Client: The target is a bacterial putative toxin of the PIN family, from a toxin-antitoxin system.

Target sequence: MNIVLDTNVFISAVLWTGLPHEALKLIFASFQLVQSPETLVELENVLKRKKFQEILLKRNLDVGTIMKSLLMQCEVYTVSANTKRKMNTISIDDTDDLIFIGLALEAHAKYIVSGDEHLLKLKRTFDIDILTVQQFLGKSKS

Starting binder: MTKEELEEKKAEIKLSSKRMLKSELGPEFFRLLESILRNLKSILSPEEYAEYKSFFFGAPGPEDLKEKFEEADRFLERIR

The predicted pose of the binder on its target:
Amino acid sequence: MNIVLDTNVFISAVLWTGLPHEALKLIFASFQLVQSPETLVELENVLKRKKFQEILLKRNLDVGTIMKSLLMQCEVYTVSANTKRKMNTISIDDTDDLIFIGLALEAHAKYIVSGDEHLLKLKRTFDIDILTVQQFLGKSKS
Amino acid sequence: MTKEELEEKKAEIKLSSKRMLKSELGPEFFRLLESILRNLKSILSPEEYAEYKSFFFGAPGPEDLKEKFEEADRFLERIR
């Protein structure tokens, strides 16, 4: 079963203990994390911001190493023109969030796990449930 | 698959992994990744493939990632 994480959930899961970290552990153990070129580019760009670069340096981590480890664990999907056409039917306040929906459609993901209010307002699109980290953990433990 | 073909694919995976450790993220990295995953799927059962990927759990530093590839390579050497 394929799972999409938004960028901020993934970064929180990697850098700190807490519910995002527990969700990432569960996904690696029991599900399949998926990515697209678009979500990978966003993740790399966010990690390269000065704020995160300072955190990574203090912890002796770097963007390239994190990305390489993730890529060895995930399955990568190219979002097709057909999927992009379907995405044109979605009304969302922040179009940058469409990359996660496009990935979820292409990969037939069951869940998108997000803290983003704009994604969460959709609750469900194209049979894909959009959940908080807490909601995801609650459904997967039963 | 012949034993010779299996060993050729294992050698290709190991070589590509070493190149990936040295490469920047970009077209070459993704080409190597695709080759590694394709070759792994061709020689590993689903259970063995999942075990190989499990070596890459966590958020590694650079030395940790190198060690994960070395551990994964040792696992691969034992595949028959």
């Amino acid at each position: 079963m394929n799972i999409v994480l938004d960028t901020n959930v993934f970064i929180s899961a990697v850098l700190w203990t807490g519910l995002p970290h527990e969700a990432l552990k569960l996904i690696f153990a029991s599900f399949q994390l998926v990515q697209s070129p678009e979500t990978l580019v966003e993740l790399e760009n966010v990690l390269k911001r000065k704020k995160f670069q300072e955190i990574l340096l203090k912890r002796n981590l770097d963007v390239g190493t994190i990305m390489k480890s993730l890529l060895m664990q995930c399955e990568v999907y190219t979002v097709s023109a057909n999927t992009k056409r379907k995405m044109n039917t979605i009304s969302i306040d922040d179009t940058d969030d469409l990359i996660f929906i496009g990935l979820a459609l292409e990969a037939h993901a069951k869940y998108i796990v997000s803290g983003d209010e704009h994604l969460l307002k959709l609750k469900r699109t194209f049979d894909i449930d959009i959940l908080t980290v807490q909601q995801f953990l609650g459904k997967s433990k039963s | 698959m012949t034993k010779e073909e299996l060993e050729e694919k294992k050698a290709e995976i190991k070589l590509s992994s070493k190149r990936m450790l040295k490469s920047e993220l970009g077209p070459e990295f993704f080409r190597l990744l695709e080759s590694i995953l394709r070759n792994l799927k061709s020689i590993l059962s689903p259970e063995e493939y999942a075990e190989y990927k499990s070596f890459f759990f966590g958020a590694p530093g650079p030395e940790d990632l190198k060690e994960k590839f070395e551990e994964a390579d040792r696992f691969l050497e034992r595949i028959r």

Consultant: All structures and binding outcomes here are computed predictions, not measurements.

Client: Would arginine in place of the binder's Tyr52 hurt its predicted grip on the target?

Consultant: Yes, predicted binding weakens sharply. Tyr52, in helix 3, only grazes the target's Met72, yet the variant has no dependable binding arrangement. A charged group may suit that greasy neighbor poorly.

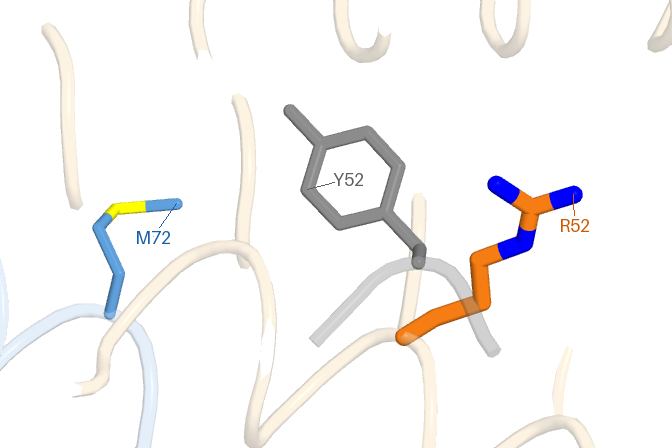
Arginine in place of Tyr52, overlaid near the target's Met72, with the old side chain gray, the new one orange and target residues blue. In every panel, a dashed line is a polar contact in that particular model; the description keeps to bonds found in a majority of the models.

Client: Is the variant with tryptophan in place of Leu65 predicted to bind weaker than the starting design, or stronger?

Consultant: Much weaker, by prediction. Leu65, in helix 4, nestles against the target's Thr65, Lys68 and Ser69. With tryptophan the binder cannot be placed reliably, perhaps because the double ring is too bulky.

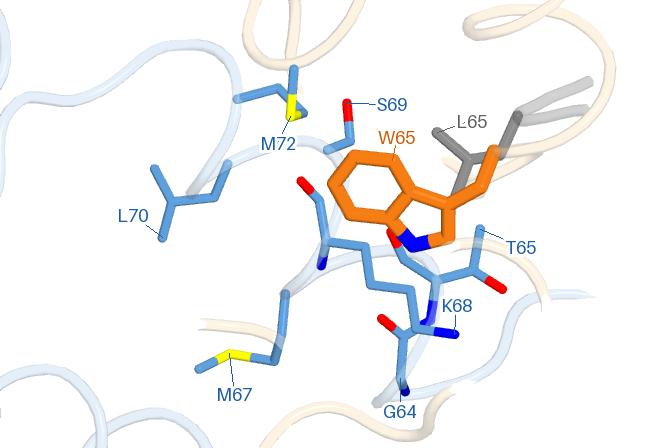
Tryptophan in place of Leu65, overlaid near the target's Thr65, Lys68 and Ser69.

Client: Do leucine in place of Lys53 and proline in place of Ala59 push computed affinity up or down?

Consultant: Far down, by prediction, leaving the docking uncertain. Lys53, in helix 3, lies against the target's Gln73 and forms a salt bridge with its Glu75, while the loop residue Ala59 touches target Val14. Leucine's side chain cannot make polar bonds and proline restricts the backbone; either could be responsible.

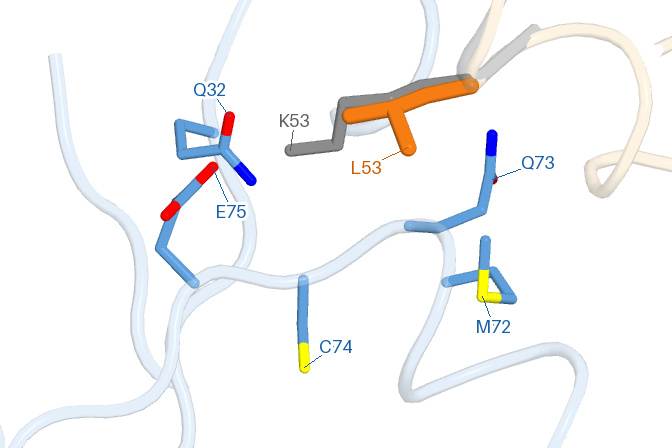
Leucine in place of Lys53, overlaid near the target's Gln73 and Glu75.

Client: If I introduce serine in place of Ala59 and leucine in place of Phe69, does modelled binding go down?

Consultant: Yes, it is predicted to drop steeply, with no trustworthy complex. Serine puts a polar group where alanine meets the target's Val14, and leucine removes the helix 4 ring resting on its Met72. Both plausibly cost hydrophobic packing.

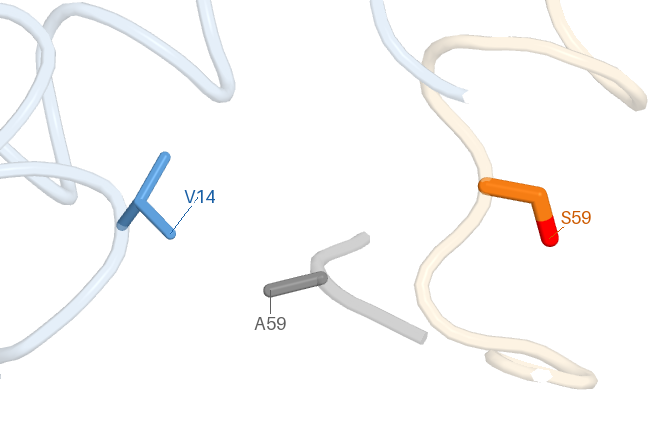
Serine in place of Ala59, overlaid near the target's Val14.

Client: Would proline in place of Phe30, with valine in place of Leu33, hurt the expected grip?

Consultant: No, predicted binding holds about steady. Both original helix 2 residues touch the target's Leu71; valine still does, but proline makes no lasting contact. The binder's Met20 and Ile36 gain packing on target Lys68 and Met72 respectively, which may compensate. Neither substitution is kept.

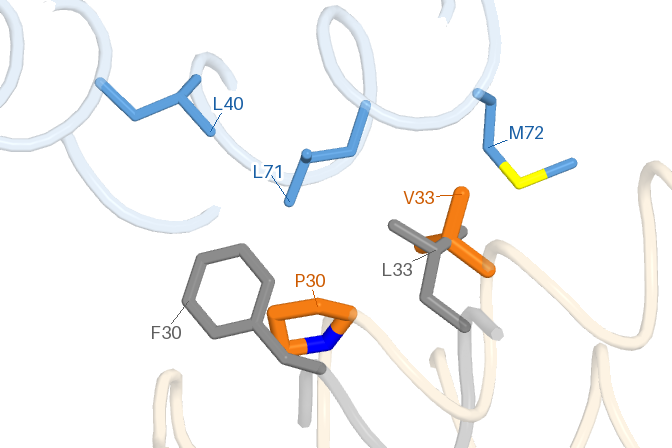
Proline in place of Phe30 and valine in place of Leu33, with the target's Leu40, Leu71 and Met72.

Client: With tyrosine in place of Leu33 and glutamine in place of Gly58, is predicted binding weaker or stronger?

Consultant: Probably neither, so the starting design stays. Tyrosine extends leucine's packing from the target's Leu71 to Met72 and Val76, and hydrogen-bonds to the backbone of Leu71 and Cys74. Loop position 58 only skims the target either way, and the binder's Pro60 loses target Ser69. Extra contacts need not improve a design.

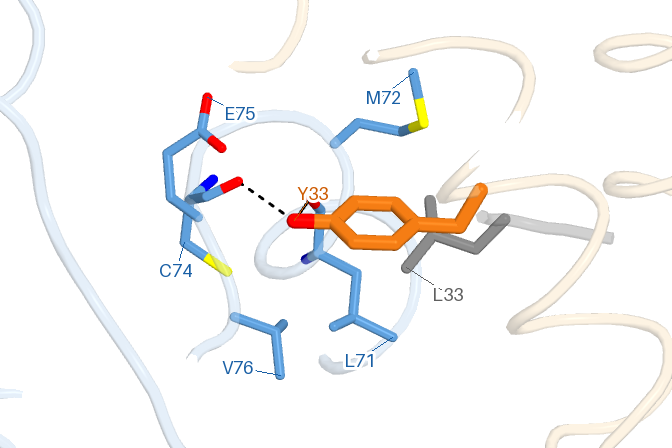
Tyrosine in place of Leu33, with the target's Leu71, Met72, Cys74 and Val76.

Client: What is your view on histidine in place of Lys53 with leucine in place of Phe56: up or down?

Consultant: Well down, the predictions say, and no clear binding mode emerges. Phe56, in helix 3, covers the target's Met72 and makes a backbone hydrogen bond to its Ser69. Leucine offers less surface, and histidine lacks lysine's reach toward target Glu75, but their effects cannot be separated.

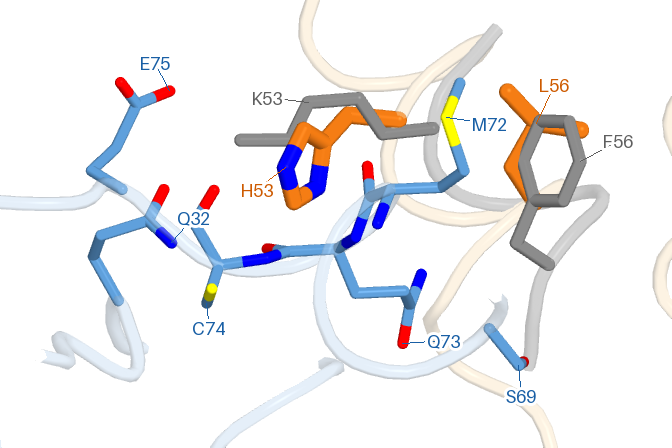
Histidine in place of Lys53 and leucine in place of Phe56, overlaid near the target's Met72, Gln73 and Glu75.

Client: With methionine in place of Leu21 and asparagine in place of Phe69, does computed binding go down?

Consultant: Yes, a large drop is expected, and the binder's position becomes doubtful. Leu21, in helix 1, bonds to the target's Lys68 through its backbone, which methionine could also do. I suspect the loss of Phe69's ring from target Met72, though neither round at that position changes it alone.

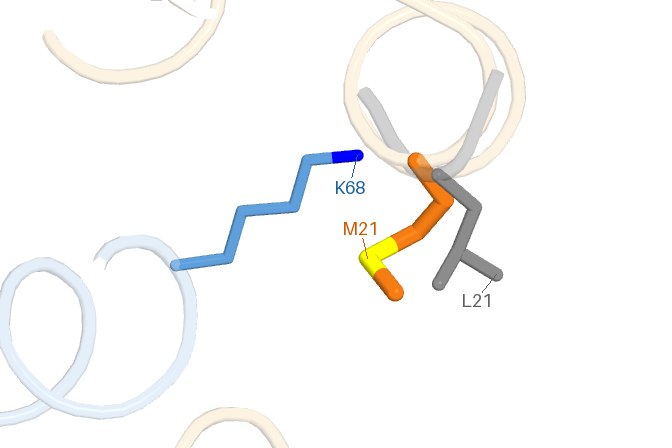
Methionine in place of Leu21, overlaid near the target's Lys68.

Client: Would glutamine in place of Lys41, with arginine in place of Lys53, hurt the modelled grip?

Consultant: Yes, it is expected to weaken binding, and the modelled complex is unreliable. Both lysines pair with the target's Glu75, Lys41 from helix 2. Glutamine gives up the charge, while arginine keeps it in a bulkier form; which matters is unresolved.

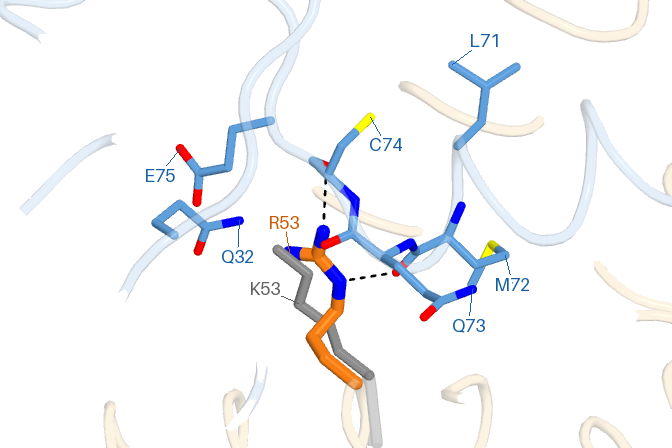
Arginine in place of Lys53, with the target's Gln73 and Glu75.

Client: Is the variant with tyrosine in place of Phe56 expected to bind weaker or stronger?

Consultant: Far weaker in the predictions, with no convincing fit. The only addition is a hydroxyl, which suggests that the ring's site against the target's Met72 has little tolerance for extra size or polarity.

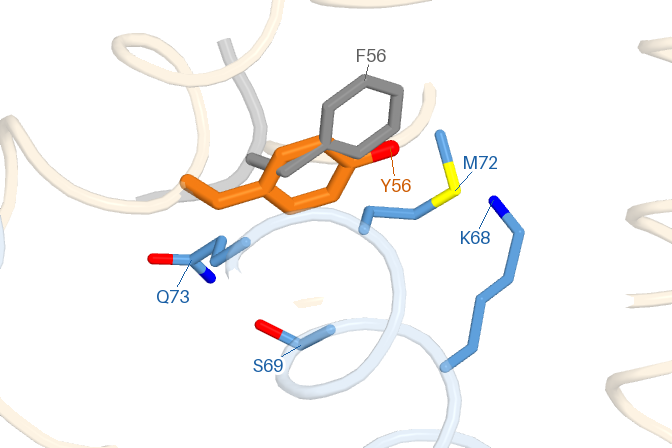
Tyrosine in place of Phe56, with the target's Ser69, Met72 and Gln73.

Client: Does threonine in place of Gly61 push modelled affinity up or down?

Consultant: Up, by prediction, making this the current lead. The loop glycine only brushes the target's Asn60, Leu61 and Thr65, whereas threonine packs against Asn60. The binder's Tyr52 also settles onto target Met72. A less flexible loop may help.

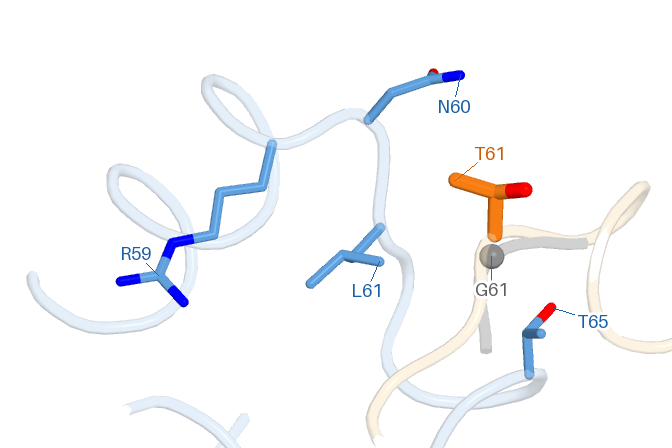
Threonine in place of Gly61, with the target's Asn60, Leu61 and Thr65.

Client: If I add isoleucine in place of Ser23 and valine in place of Thr61, does predicted binding go down?

Consultant: Yes, it is expected to fall far below the current lead, with no settled docking. Ser23's backbone bonds to the target's Lys68, and a branched side chain might distort that loop. Valine keeps threonine's shape but loses its hydroxyl beside target Asn60. Either could matter.

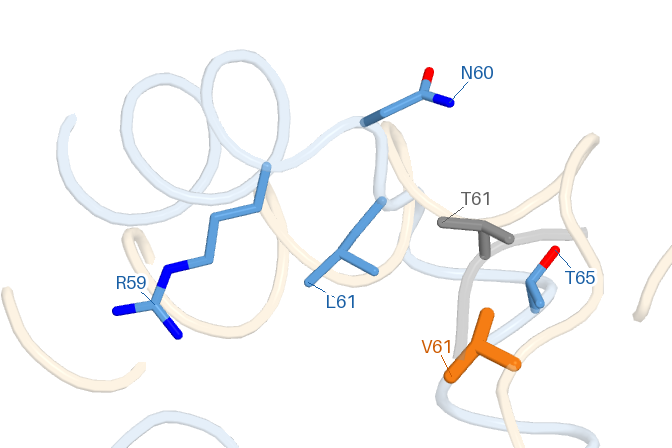
Valine in place of Thr61, overlaid near the target's Asn60.

Client: Would glutamine in place of Lys53 hurt the predicted grip?

Consultant: No, modelled binding is about level, and the current lead stays. Glutamine loses lysine's bonds to the target's Glu75 and Gln32, but still packs on its Gln73 and hydrogen-bonds to that residue's backbone. The salt bridge therefore looks dispensable.

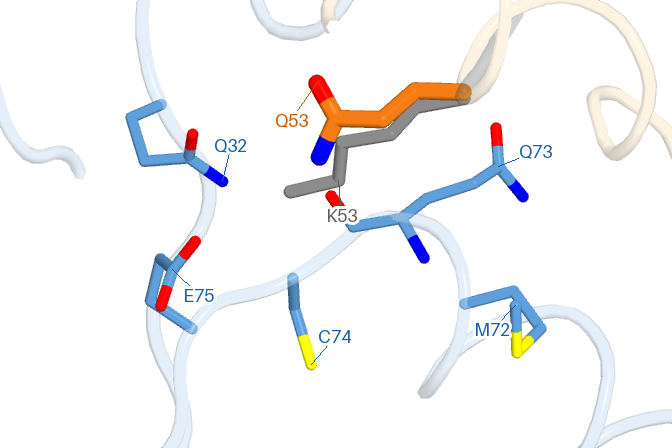
Glutamine in place of Lys53, with the target's Gln32, Gln73 and Glu75.

Client: With phenylalanine in place of Tyr49, is the variant predicted to bind weaker than the current lead, or stronger?

Consultant: Weaker, as modelled. Without its hydroxyl, this helix 3 residue loses its hydrogen bond to the target's Glu75 and has no stable contact. The binder's Tyr52 slips off target Met72, and Lys53 loses its bonds to target Gln73 and Glu75, although binder Leu25 gains target Lys68. A polar group here may steady the helix.

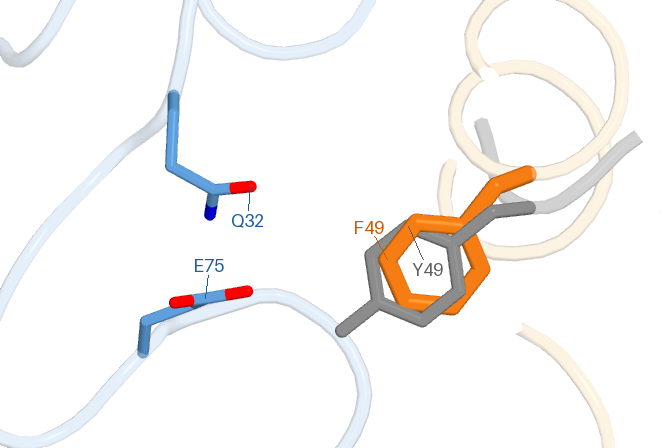
Phenylalanine in place of Tyr49, with the target's Gln32 and Glu75.

Client: Do alanine in place of Leu25 and tyrosine in place of Phe29 move expected affinity up or down?

Consultant: Down, in the predictions. Tyrosine, in helix 2, keeps the packing on the target's Lys68 and Leu71 and adds a hydrogen bond to Lys68's backbone. Alanine gives up the loop leucine's hold on target Met67 and merely grazes Glu44. That lost packing is the likelier cause, though unproven.

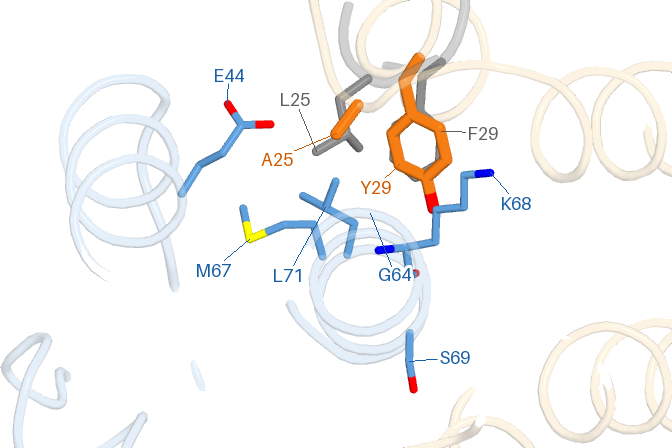
Alanine in place of Leu25 and tyrosine in place of Phe29, with the target's Met67, Lys68 and Leu71.

Client: With methionine in place of Tyr49 and glutamine in place of Pro62, does computed binding go down?

Consultant: Yes, predicted binding drops. Glutamine, in helix 4, hydrogen-bonds to the target's Thr65, which proline only skims. But methionine loses target Glu75, echoing phenylalanine. The binder's Lys53 also loses its bond to the target's Gln73 backbone, and binder Leu65 leaves target Ser69.

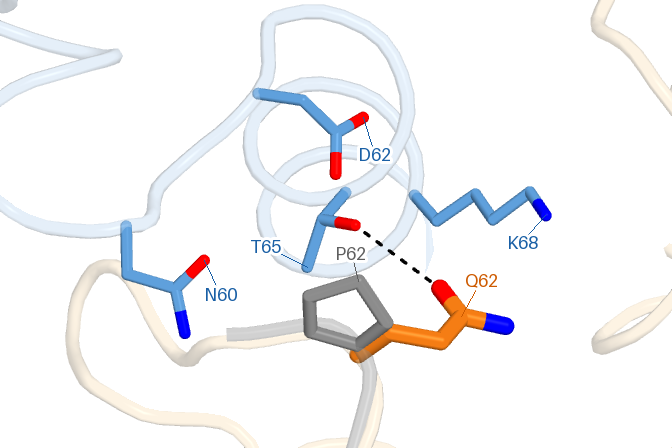
Glutamine in place of Pro62, with the target's Asn60, Asp62 and Thr65.

Client: Would lysine in place of Ala50, with glutamine in place of Lys53, hurt the modelled grip?

Consultant: No, it is predicted to improve it, and this becomes the current lead. Ala50, in helix 3, has no persistent contact, while lysine reaches the backbone of the target's Phe28 and Phe31 with hydrogen bonds. Gln53 keeps the bonds to target Gln32 and Gln73 but drops the salt bridge. Since glutamine alone changes little, Lys50 probably drives the gain.

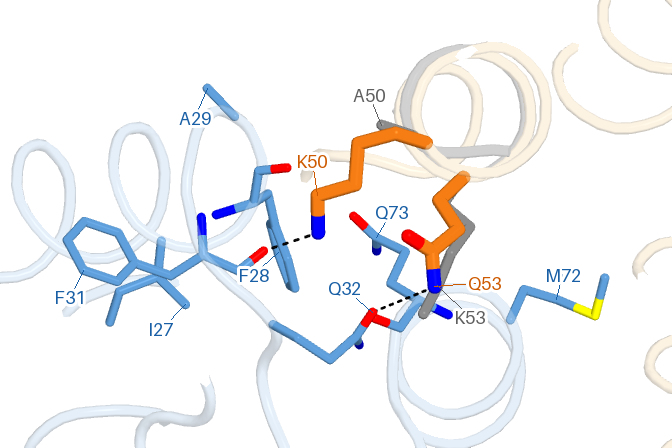
Lysine in place of Ala50 and glutamine in place of Lys53, with the target's Phe28, Phe31, Gln32 and Gln73.

Client: With histidine in place of Tyr49 and glutamate in place of Pro60, is predicted binding weaker or stronger?

Consultant: Stronger, as computed, and both are kept. Histidine, still a polar ring, packs against the target's Glu75 instead of hydrogen-bonding. Glutamate gives up the loop proline's contact with target Ser69 and only brushes Asp62 and Thr65. Elsewhere, binder Phe30 gains target Leu43 and Glu44, and binder Leu25 gains target Lys68. The binder's Lys41, Lys50 and Phe56 lose bonds to target Glu75, Phe28 and Gln73 respectively. The binder may be reseating, but neither substitution can be credited alone.

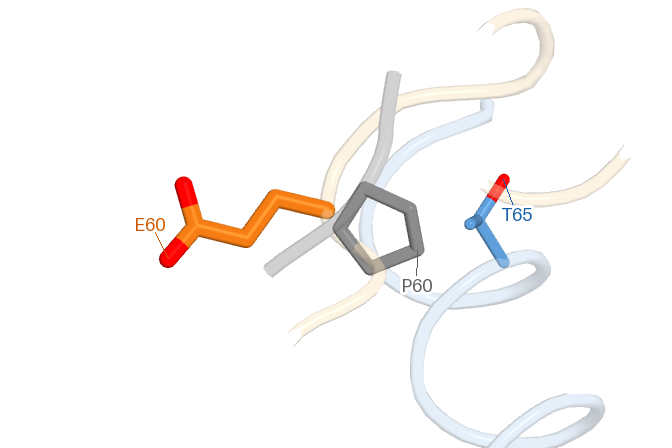
Glutamate in place of Pro60 near the target's Thr65, with the earlier binder overlaid on the new complex.

Client: Which design is best overall?

Consultant: That one, with His49, Lys50, Gln53, Glu60 and Thr61. It is predicted to bind far better than the start, with a confidently modelled interface.

Its sequence: MTKEELEEKKAEIKLSSKRMLKSELGPEFFRLLESILRNLKSILSPEEHKEYQSFFFGAETPEDLKEKFEEADRFLERIR

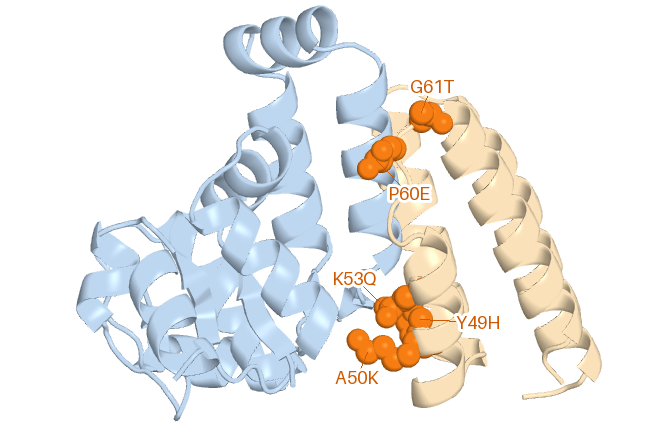
The whole final complex, with the target pale blue, the binder pale orange and side chains that differ from the start as orange spheres.

Client: What does this target want from a binder?

Consultant: The predictions favor hydrophobic cover for the target's helix around Met67, Lys68, Leu71 and Met72. On the binder, that means phenylalanine at 56, leucine at 65 and Tyr52, and probably Leu25, Phe29 and Phe69. Backbone bonds from binder positions 21 and 23 hold target Lys68, while positions 30 and 33 seem more tolerant.

Around the target's Phe31, Gln32, Gln73 and Glu75, they favor polar binder side chains: a polar ring at 49, a long hydrogen-bond donor at 50, and glutamine or lysine at 53. Threonine suits loop position 61. They disfavor arginine at 52, a hydroxyl on Phe56, tryptophan's bulk at 65 and nonpolar residues at 49.